The target is a putative nickel-responsive regulator from the TACK group: MTEGVVRTGISLPANLLREFDELIRARGYKNRSKAISDALVHYISEYRWEMAEKEVVGVISLVYDRETRGVSDALTELEHSYSRNIISTLHVHITEDRCLEVIVARGYASDINRLAGRLMSQRGVVQLKLLTT

The starting antibody Fv, with heavy-chain (HC) and light-chain (LC) residues numbered sequentially and unprefixed residues belonging to the target: VH: DVQLQESGPSLVKPSQTLSLTCSVTGDSVSKKGWSWIRKFPGNRLEYMGYVSRWGQRYYNPSLKSRISITRDTSKNQYYLDLNSVTTEDTATYYCANRILEYWGQGTLVTVSA VL: DIVLTQSPATLSVTPGNSVSLSCRASQSISLYLHWYQQKSHESPRLLIKYAAARLSGIPSRFSGSGSGTDFTLSINSVETEDFGMYFCQQSYELPWTFGGGTKLEIK

Predicted complex (target, then binder):
Amino acid sequence: MTEGVVRTGISLPANLLREFDELIRARGYKNRSKAISDALVHYISEYRWEMAEKEVVGVISLVYDRETRGVSDALTELEHSYSRNIISTLHVHITEDRCLEVIVARGYASDINRLAGRLMSQRGVVQLKLLTT
Amino acid sequence: DVQLQESGPSLVKPSQTLSLTCSVTGDSVSKKGWSWIRKFPGNRLEYMGYVSRWGQRYYNPSLKSRISITRDTSKNQYYLDLNSVTTEDTATYYCANRILEYWGQGTLVTVSA
Amino acid sequence: DIVLTQSPATLSVTPGNSVSLSCRASQSISLYLHWYQQKSHESPRLLIKYAAARLSGIPSRFSGSGSGTDFTLSINSVETEDFGMYFCQQSYELPWTFGGGTKLEIK
Repeated sequence: MTEGVVRTGISLPANLLREFDELIRARGYKNRSKAISDALVHYISEYRWEMAEKEVVGVISLVYDRETRGVSDALTELEHSYSRNIISTLHVHITEDRCLEVIVARGYASDINRLAGRLMSQRGVVQLKLLTT
Repeated sequence: DVQLQESGPSLVKPSQTLSLTCSVTGDSVSKKGWSWIRKFPGNRLEYMGYVSRWGQRYYNPSLKSRISITRDTSKNQYYLDLNSVTTEDTATYYCANRILEYWGQGTLVTVSA
Repeated sequence: DIVLTQSPATLSVTPGNSVSLSCRASQSISLYLHWYQQKSHESPRLLIKYAAARLSGIPSRFSGSGSGTDFTLSINSVETEDFGMYFCQQSYELPWTFGGGTKLEIK
């Protein structure tokens, strides 16, 4: 498990840190590291919450080895499960062994990112790029 | 802030269509995604589906052939239609924003002969 | 579908004591786990998003932890207003699913 702690140093404006320390003491924090961690969790969560409502158009460009057993079927199955998001696809033979597939998708950014991640994780996919608006 | 209110019949006969309305105040139906959720007797919650800002729909596969979610931006409302109901569709129905932060108060719909 | 298993089903506690509620996912859902409270005749109230981020207005006695498959909601020094149902919900993949709930009741 790498979910232990990482020790690091940071530089902060003195008045900012003083104000933070006063606030966390008033709220009953006894450990500055815990208070900072809670603040970071909140910051990251607000960003993710905002992105969960964001609809985008994305372009997924992936390259795969067409001789990998079952890769075409696996990609097709994943794309079918996201068919509500897929506007169009383009399939191009680059070489005898390599194919390019370009997928234009729309929907929630989290769904498009998840589709891209699942495609990238398939055996035989050697490269994937995602561009969103 | 944002308030959601479900409305519709409290009693529906088997084989009929259950139709519910969610009225939204404090936000625009056209600018957000919106969900329907139901809670069965015995406290089991089921996510039913959504309509997105861009008009895309998602329906839980368990309901795909029977469910429709639509909206009317001029009335600032969105709707649930559930076809061919049975007594197993008896539940409290909730509307909510898509990410399930704001919920309506819920409306109990009983399906009974 | 991703199954969320909550335990215990019922938890009896004397006000002032602390409790922990468990939610286990049938596969990794990273941090995409949210906690709701539902009191009798009320709609669900979101308490914690993304495993650990408490919503504004939620008392600090509520805290969440966990990642992957195992998640915990902790309530330090339970108050009488805390009794009711607690549900976890995953937003990792559609259909989103809920746990079966834990009923928190007075001992």

All structures and binding effects here are computed, not measured.

Problem: After HC R98Y/LC L94T, does the antibody bind more or less avidly?

Solution: Apparently neither; predicted binding is about level, and the start remains the baseline. HC Tyr98 keeps the packing on Tyr108 but loses arginine's Asp111 salt bridge and Ala52 backbone hydrogen bond, so these look dispensable. LC position 94 stays peripheral.

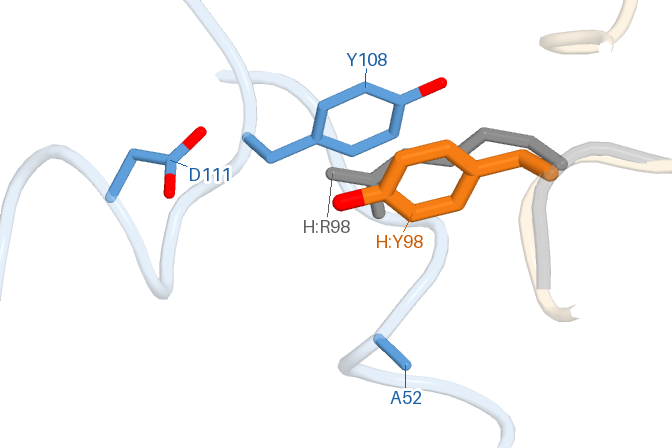
HC R98Y beside Ala52, Tyr108 and Asp111, with the old side chain gray, the new orange and target residues blue. Here and below, any dashes link polar atoms that lie close in one sampled model; the text counts only contacts that most of the models share.

Problem: What is the verdict on HC W54I/LC Y92Q?

Solution: Unfavorable: predicted binding weakens, so the baseline stands. The smaller HC Ile54 still touches Glu55 and Arg106 but loses Val56, Val57 and a backbone hydrogen bond to Glu55. LC Gln92 loses the backbone hydrogen bond to Arg114. Either loss could be responsible.

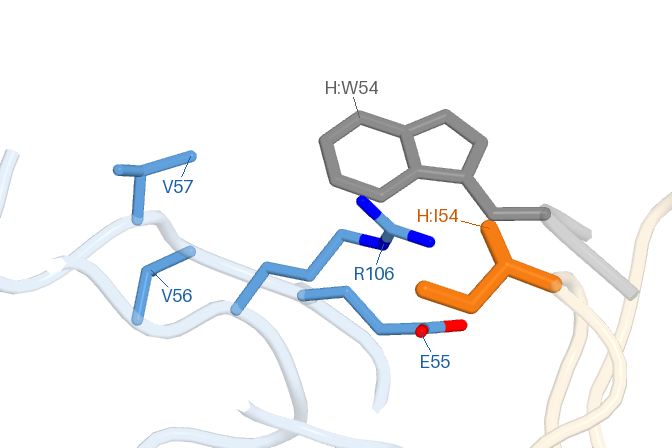
HC W54I with Glu55, Val56, Val57 and Arg106.

Problem: Does HC G33Y/LC K49F leave binding intact?

Solution: No, predicted binding falls sharply, and both substitutions are dropped. No reliable pose emerges. Phenylalanine cannot reproduce LC Lys49's salt bridge with Glu46, and tyrosine may crowd the spot where HC Gly33 grazes Tyr108.

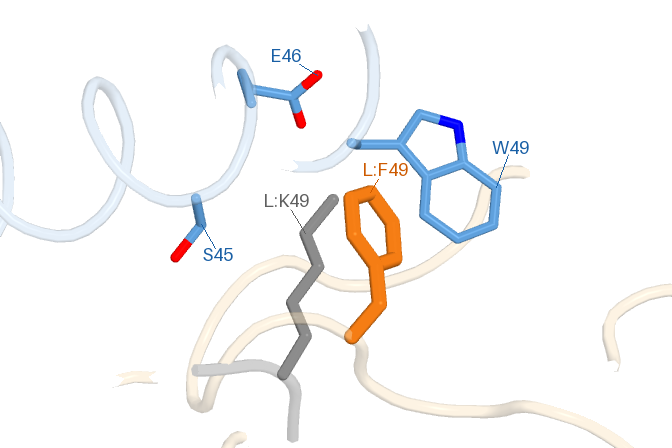
LC K49F with Ser45, Glu46 and Trp49.

Problem: Is HC Q56V/LC A52R a good or bad idea for binding?

Solution: A good one: predicted affinity rises, making this the baseline. HC Val56 trades hydrogen bonds to the Arg84 and Arg106 backbones for packing on both residues, whose long side chains offer nonpolar surface. LC Arg52 rests against Val41, which alanine hardly reaches, and LC Glu93 gains a salt bridge with Arg114. The substitutions' shares cannot be separated.

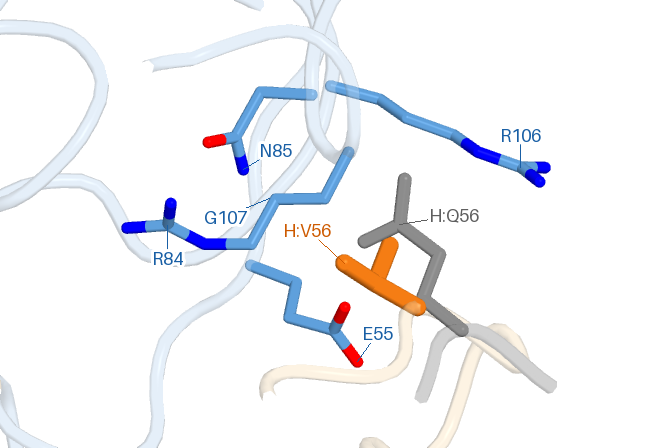
HC Q56V with Glu55, Arg84, Asn85 and Arg106.

Problem: If built, would HC W54M/I99P beat the baseline?

Solution: Probably not; it is predicted to fall far short and is discarded. In the baseline, HC Trp54 covers Glu55 through Val57, and HC Ile99 lies against Trp49 and Glu53. The variant cannot be placed confidently, so contacts do not identify the cause.

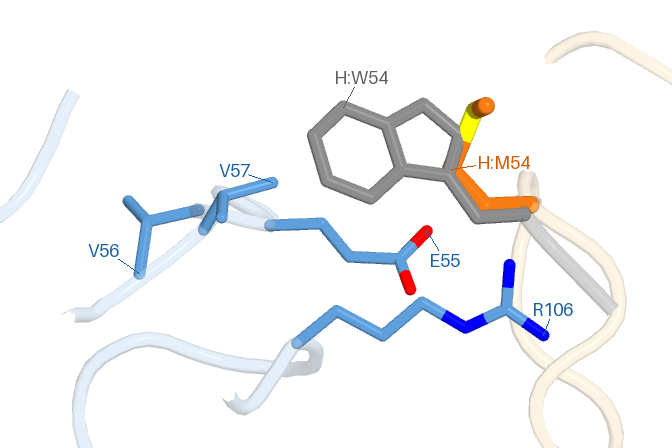
HC W54M laid onto the baseline pose, with Glu55, Val56, Val57 and Arg106.

Problem: Does LC Y50R/E93D strengthen or weaken binding?

Solution: It weakens predicted binding greatly, and the baseline holds. The pose becomes uncertain. Arginine would put positive charge beside Arg48, where LC Tyr50 packs against the helix, and the shorter LC Asp93 may not reach Arg114.

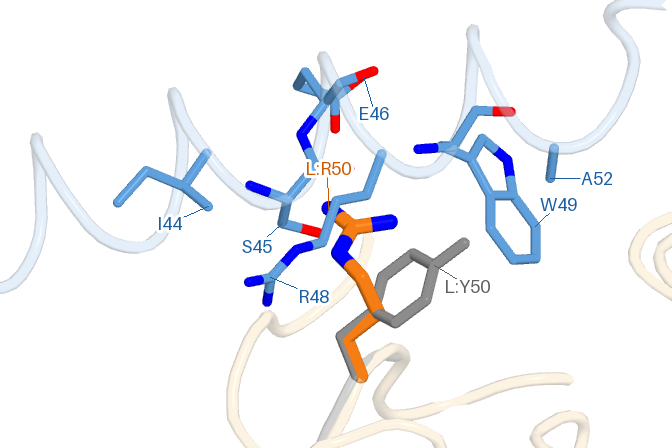
LC Y50R laid onto the baseline pose, with Ser45, Arg48 and Trp49.

Problem: What is the verdict on LC A53W/Y92W?

Solution: Unfavorable: weaker predicted binding, so neither is kept. LC Trp53 adds contacts with His42, Ser45 and Glu46, but LC Lys49's salt bridge to Glu46 disappears. LC Trp92 keeps its backbone hydrogen bond to Arg114 but not the packing, and LC Glu93 loses its bridge there. The added bulk may disturb these neighboring charge pairs.

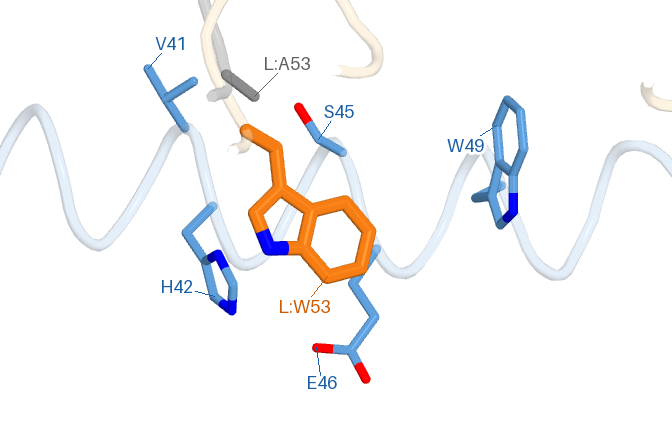
LC A53W with His42, Ser45 and Glu46.

Problem: Does binding survive HC I99K/LC Y50L?

Solution: Yes, it is predicted to improve, and this design becomes the baseline. LC Leu50 preserves the packing on Ser45, Arg48 and Trp49 without tyrosine's hydrogen bond, suggesting that nonpolar contact matters more here. HC Lys99 gives up Glu53 but stays against Trp49 and hydrogen-bonds to its backbone. HC Arg98 now pairs with Glu53, and LC His34 also meets Trp49.

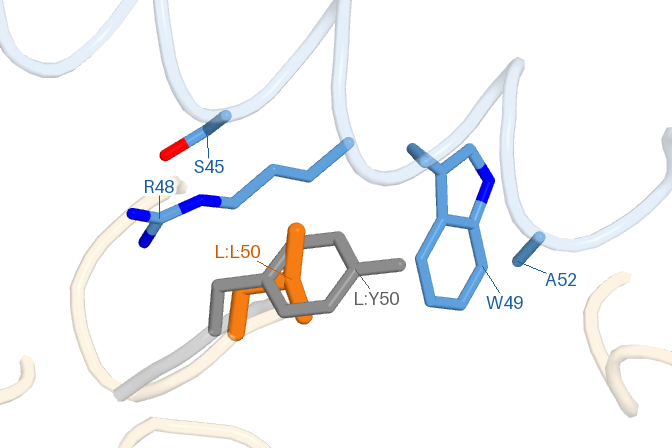
LC Y50L with Ser45, Arg48 and Trp49.

Problem: Does HC K99P/LC A53G help or hurt?

Solution: It helps predicted affinity, and both enter the baseline. HC Pro99 loses lysine's hydrogen bond but packs on both Trp49 and Glu53; its ring may also stiffen CDR-H3. LC Gly53 only brushes Val41 and Ser45. Proline at HC 99 therefore cannot be harmful in every setting.

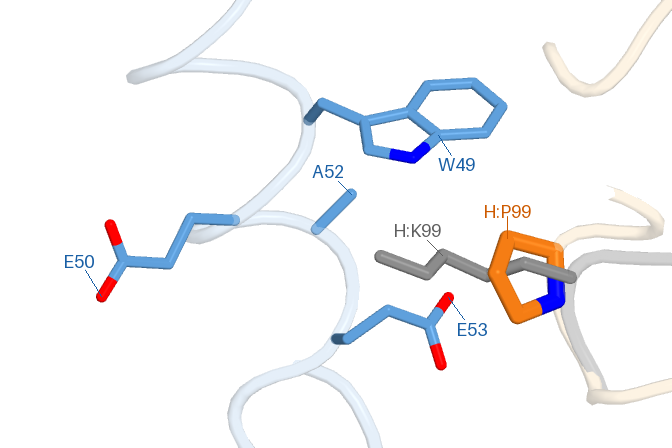
HC K99P with Trp49, Ala52 and Glu53.

Problem: Would HC Y58K/P99V outdo the baseline?

Solution: Probably not; predicted binding is far weaker, and the design is set aside. HC Lys58 gains a hydrogen bond to Asn85 and a salt bridge with Asp111 but loses tyrosine's packing on Arg84. HC Val99 keeps proline's contacts, while HC Arg98 swaps its Glu53 bridge for the Ala52 backbone. The new polar bonds apparently do not repay these losses.

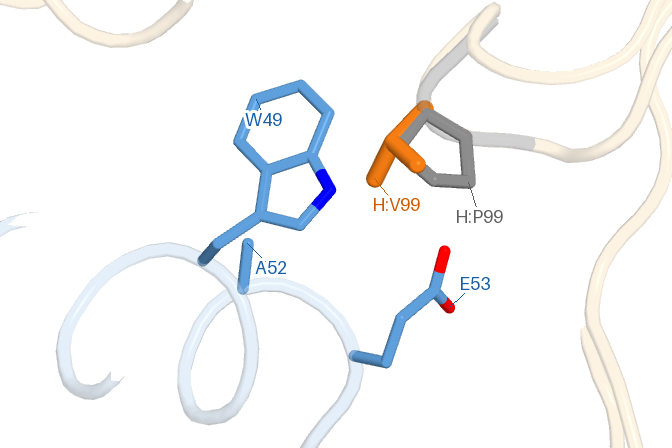
HC P99V with Trp49, Ala52 and Glu53.

Problem: After HC W54M/LC L31N, is binding more or less avid?

Solution: Much less, by prediction, leaving the baseline unchanged. No dependable pose is found. Methionine replaces a broad ring on the Glu55 strand, while asparagine replaces a leucine that only grazes Arg48. Blame cannot be assigned.

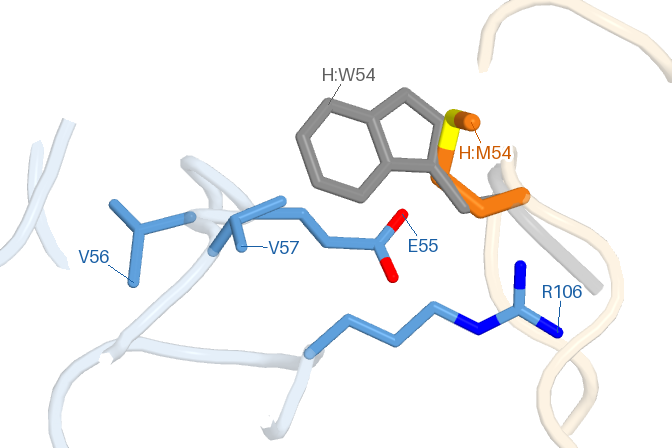
HC W54M laid onto the baseline pose, with Glu55, Val56, Val57 and Arg106.

Problem: What is the verdict on HC W54M/LC Y32D?

Solution: Indifferent: no real predicted change, so the baseline stays. HC Met54 reproduces tryptophan's contacts and adds a backbone hydrogen bond to Arg106. Neither residue at LC 32 steadily touches the target, though LC Tyr92's packing and LC Glu93's bridge to Arg114 lapse. Methionine can thus serve here, and its earlier setbacks probably depend on the accompanying substitutions.

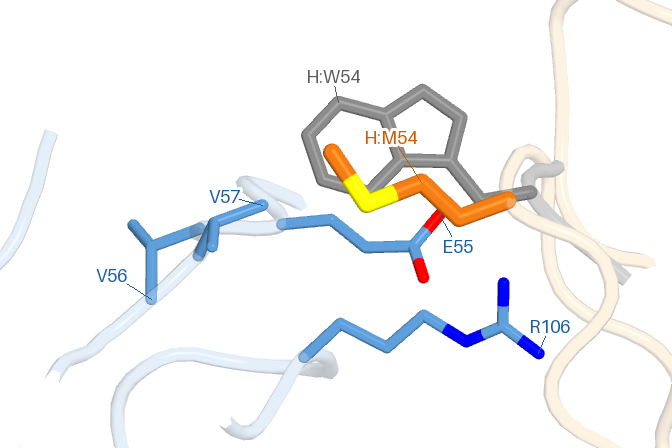
HC W54M with Glu55, Val56, Val57 and Arg106.

Problem: Does LC L50S/G53S leave binding intact?

Solution: No, predicted binding suffers badly, and neither is adopted. The model settles on no clear pose. Serine is probably too small and polar to replace LC Leu50 against Ser45, Arg48 and Trp49, although LC Ser53 may contribute.

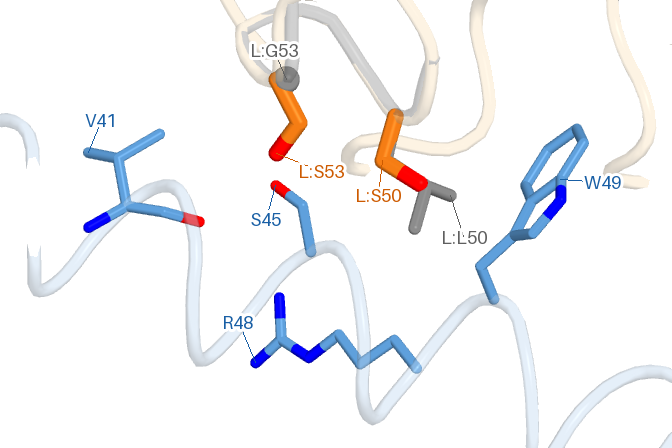
LC L50S/G53S laid onto the baseline pose, with Val41, Ser45, Arg48 and Trp49.

Problem: Is HC R98K/LC L31V a good or bad idea?

Solution: A bad one: predicted binding drops, and the baseline is retained. HC Lys98 keeps the Glu53 salt bridge and Tyr108 packing, losing only the packing on Glu53, while LC Val31 gains contact with Arg48. These small shifts do not clearly explain the decline.

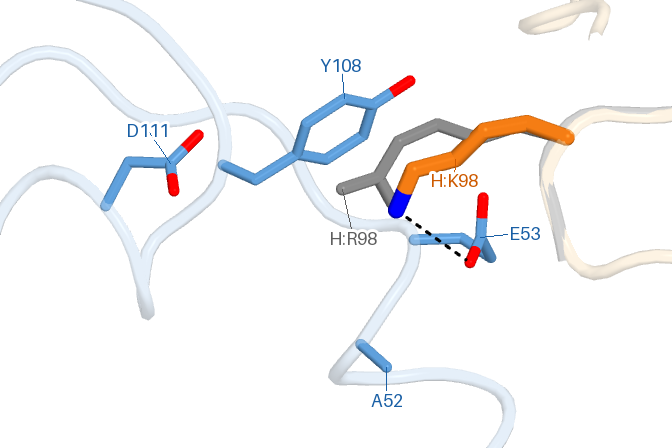
HC R98K with Ala52, Glu53, Tyr108 and Asp111.

The best design, predicted to bind far better than the start, carries HC Q56V/I99P and LC Y50L/A52R/A53G: VH: DVQLQESGPSLVKPSQTLSLTCSVTGDSVSKKGWSWIRKFPGNRLEYMGYVSRWGVRYYNPSLKSRISITRDTSKNQYYLDLNSVTTEDTATYYCANRPLEYWGQGTLVTVSA VL: DIVLTQSPATLSVTPGNSVSLSCRASQSISLYLHWYQQKSHESPRLLIKLARGRLSGIPSRFSGSGSGTDFTLSINSVETEDFGMYFCQQSYELPWTFGGGTKLEIK

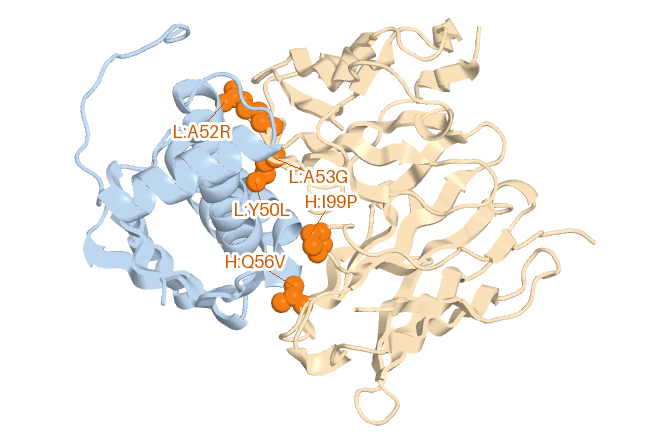
The final complex, target pale blue and binder pale orange, with side chains that differ from the start as orange spheres.

The predictions favor surrounding the target's Trp49 with nonpolar packing from LC Leu50, LC Leu46, LC His34 and HC Pro99, with a hydrogen bond from HC Glu101. Along the Glu55 strand they favor tryptophan at HC 54, or in some settings methionine. HC Val56 and HC Tyr58 cover Arg84, while HC Tyr50 and HC Arg98 meet Tyr108. Complementary charges complete the modelled interface: LC Lys49 with Glu46, HC Arg98 with Glu53, and LC Glu93 with Arg114 and Arg118.

Because substitutions come in pairs, the cautions are tentative. The predictions favor avoiding bulk at HC 33 and LC 53, small polar or positive residues at LC 50, replacement of LC Tyr92, and trading aromatic packing at HC 58 for extra polar bonds.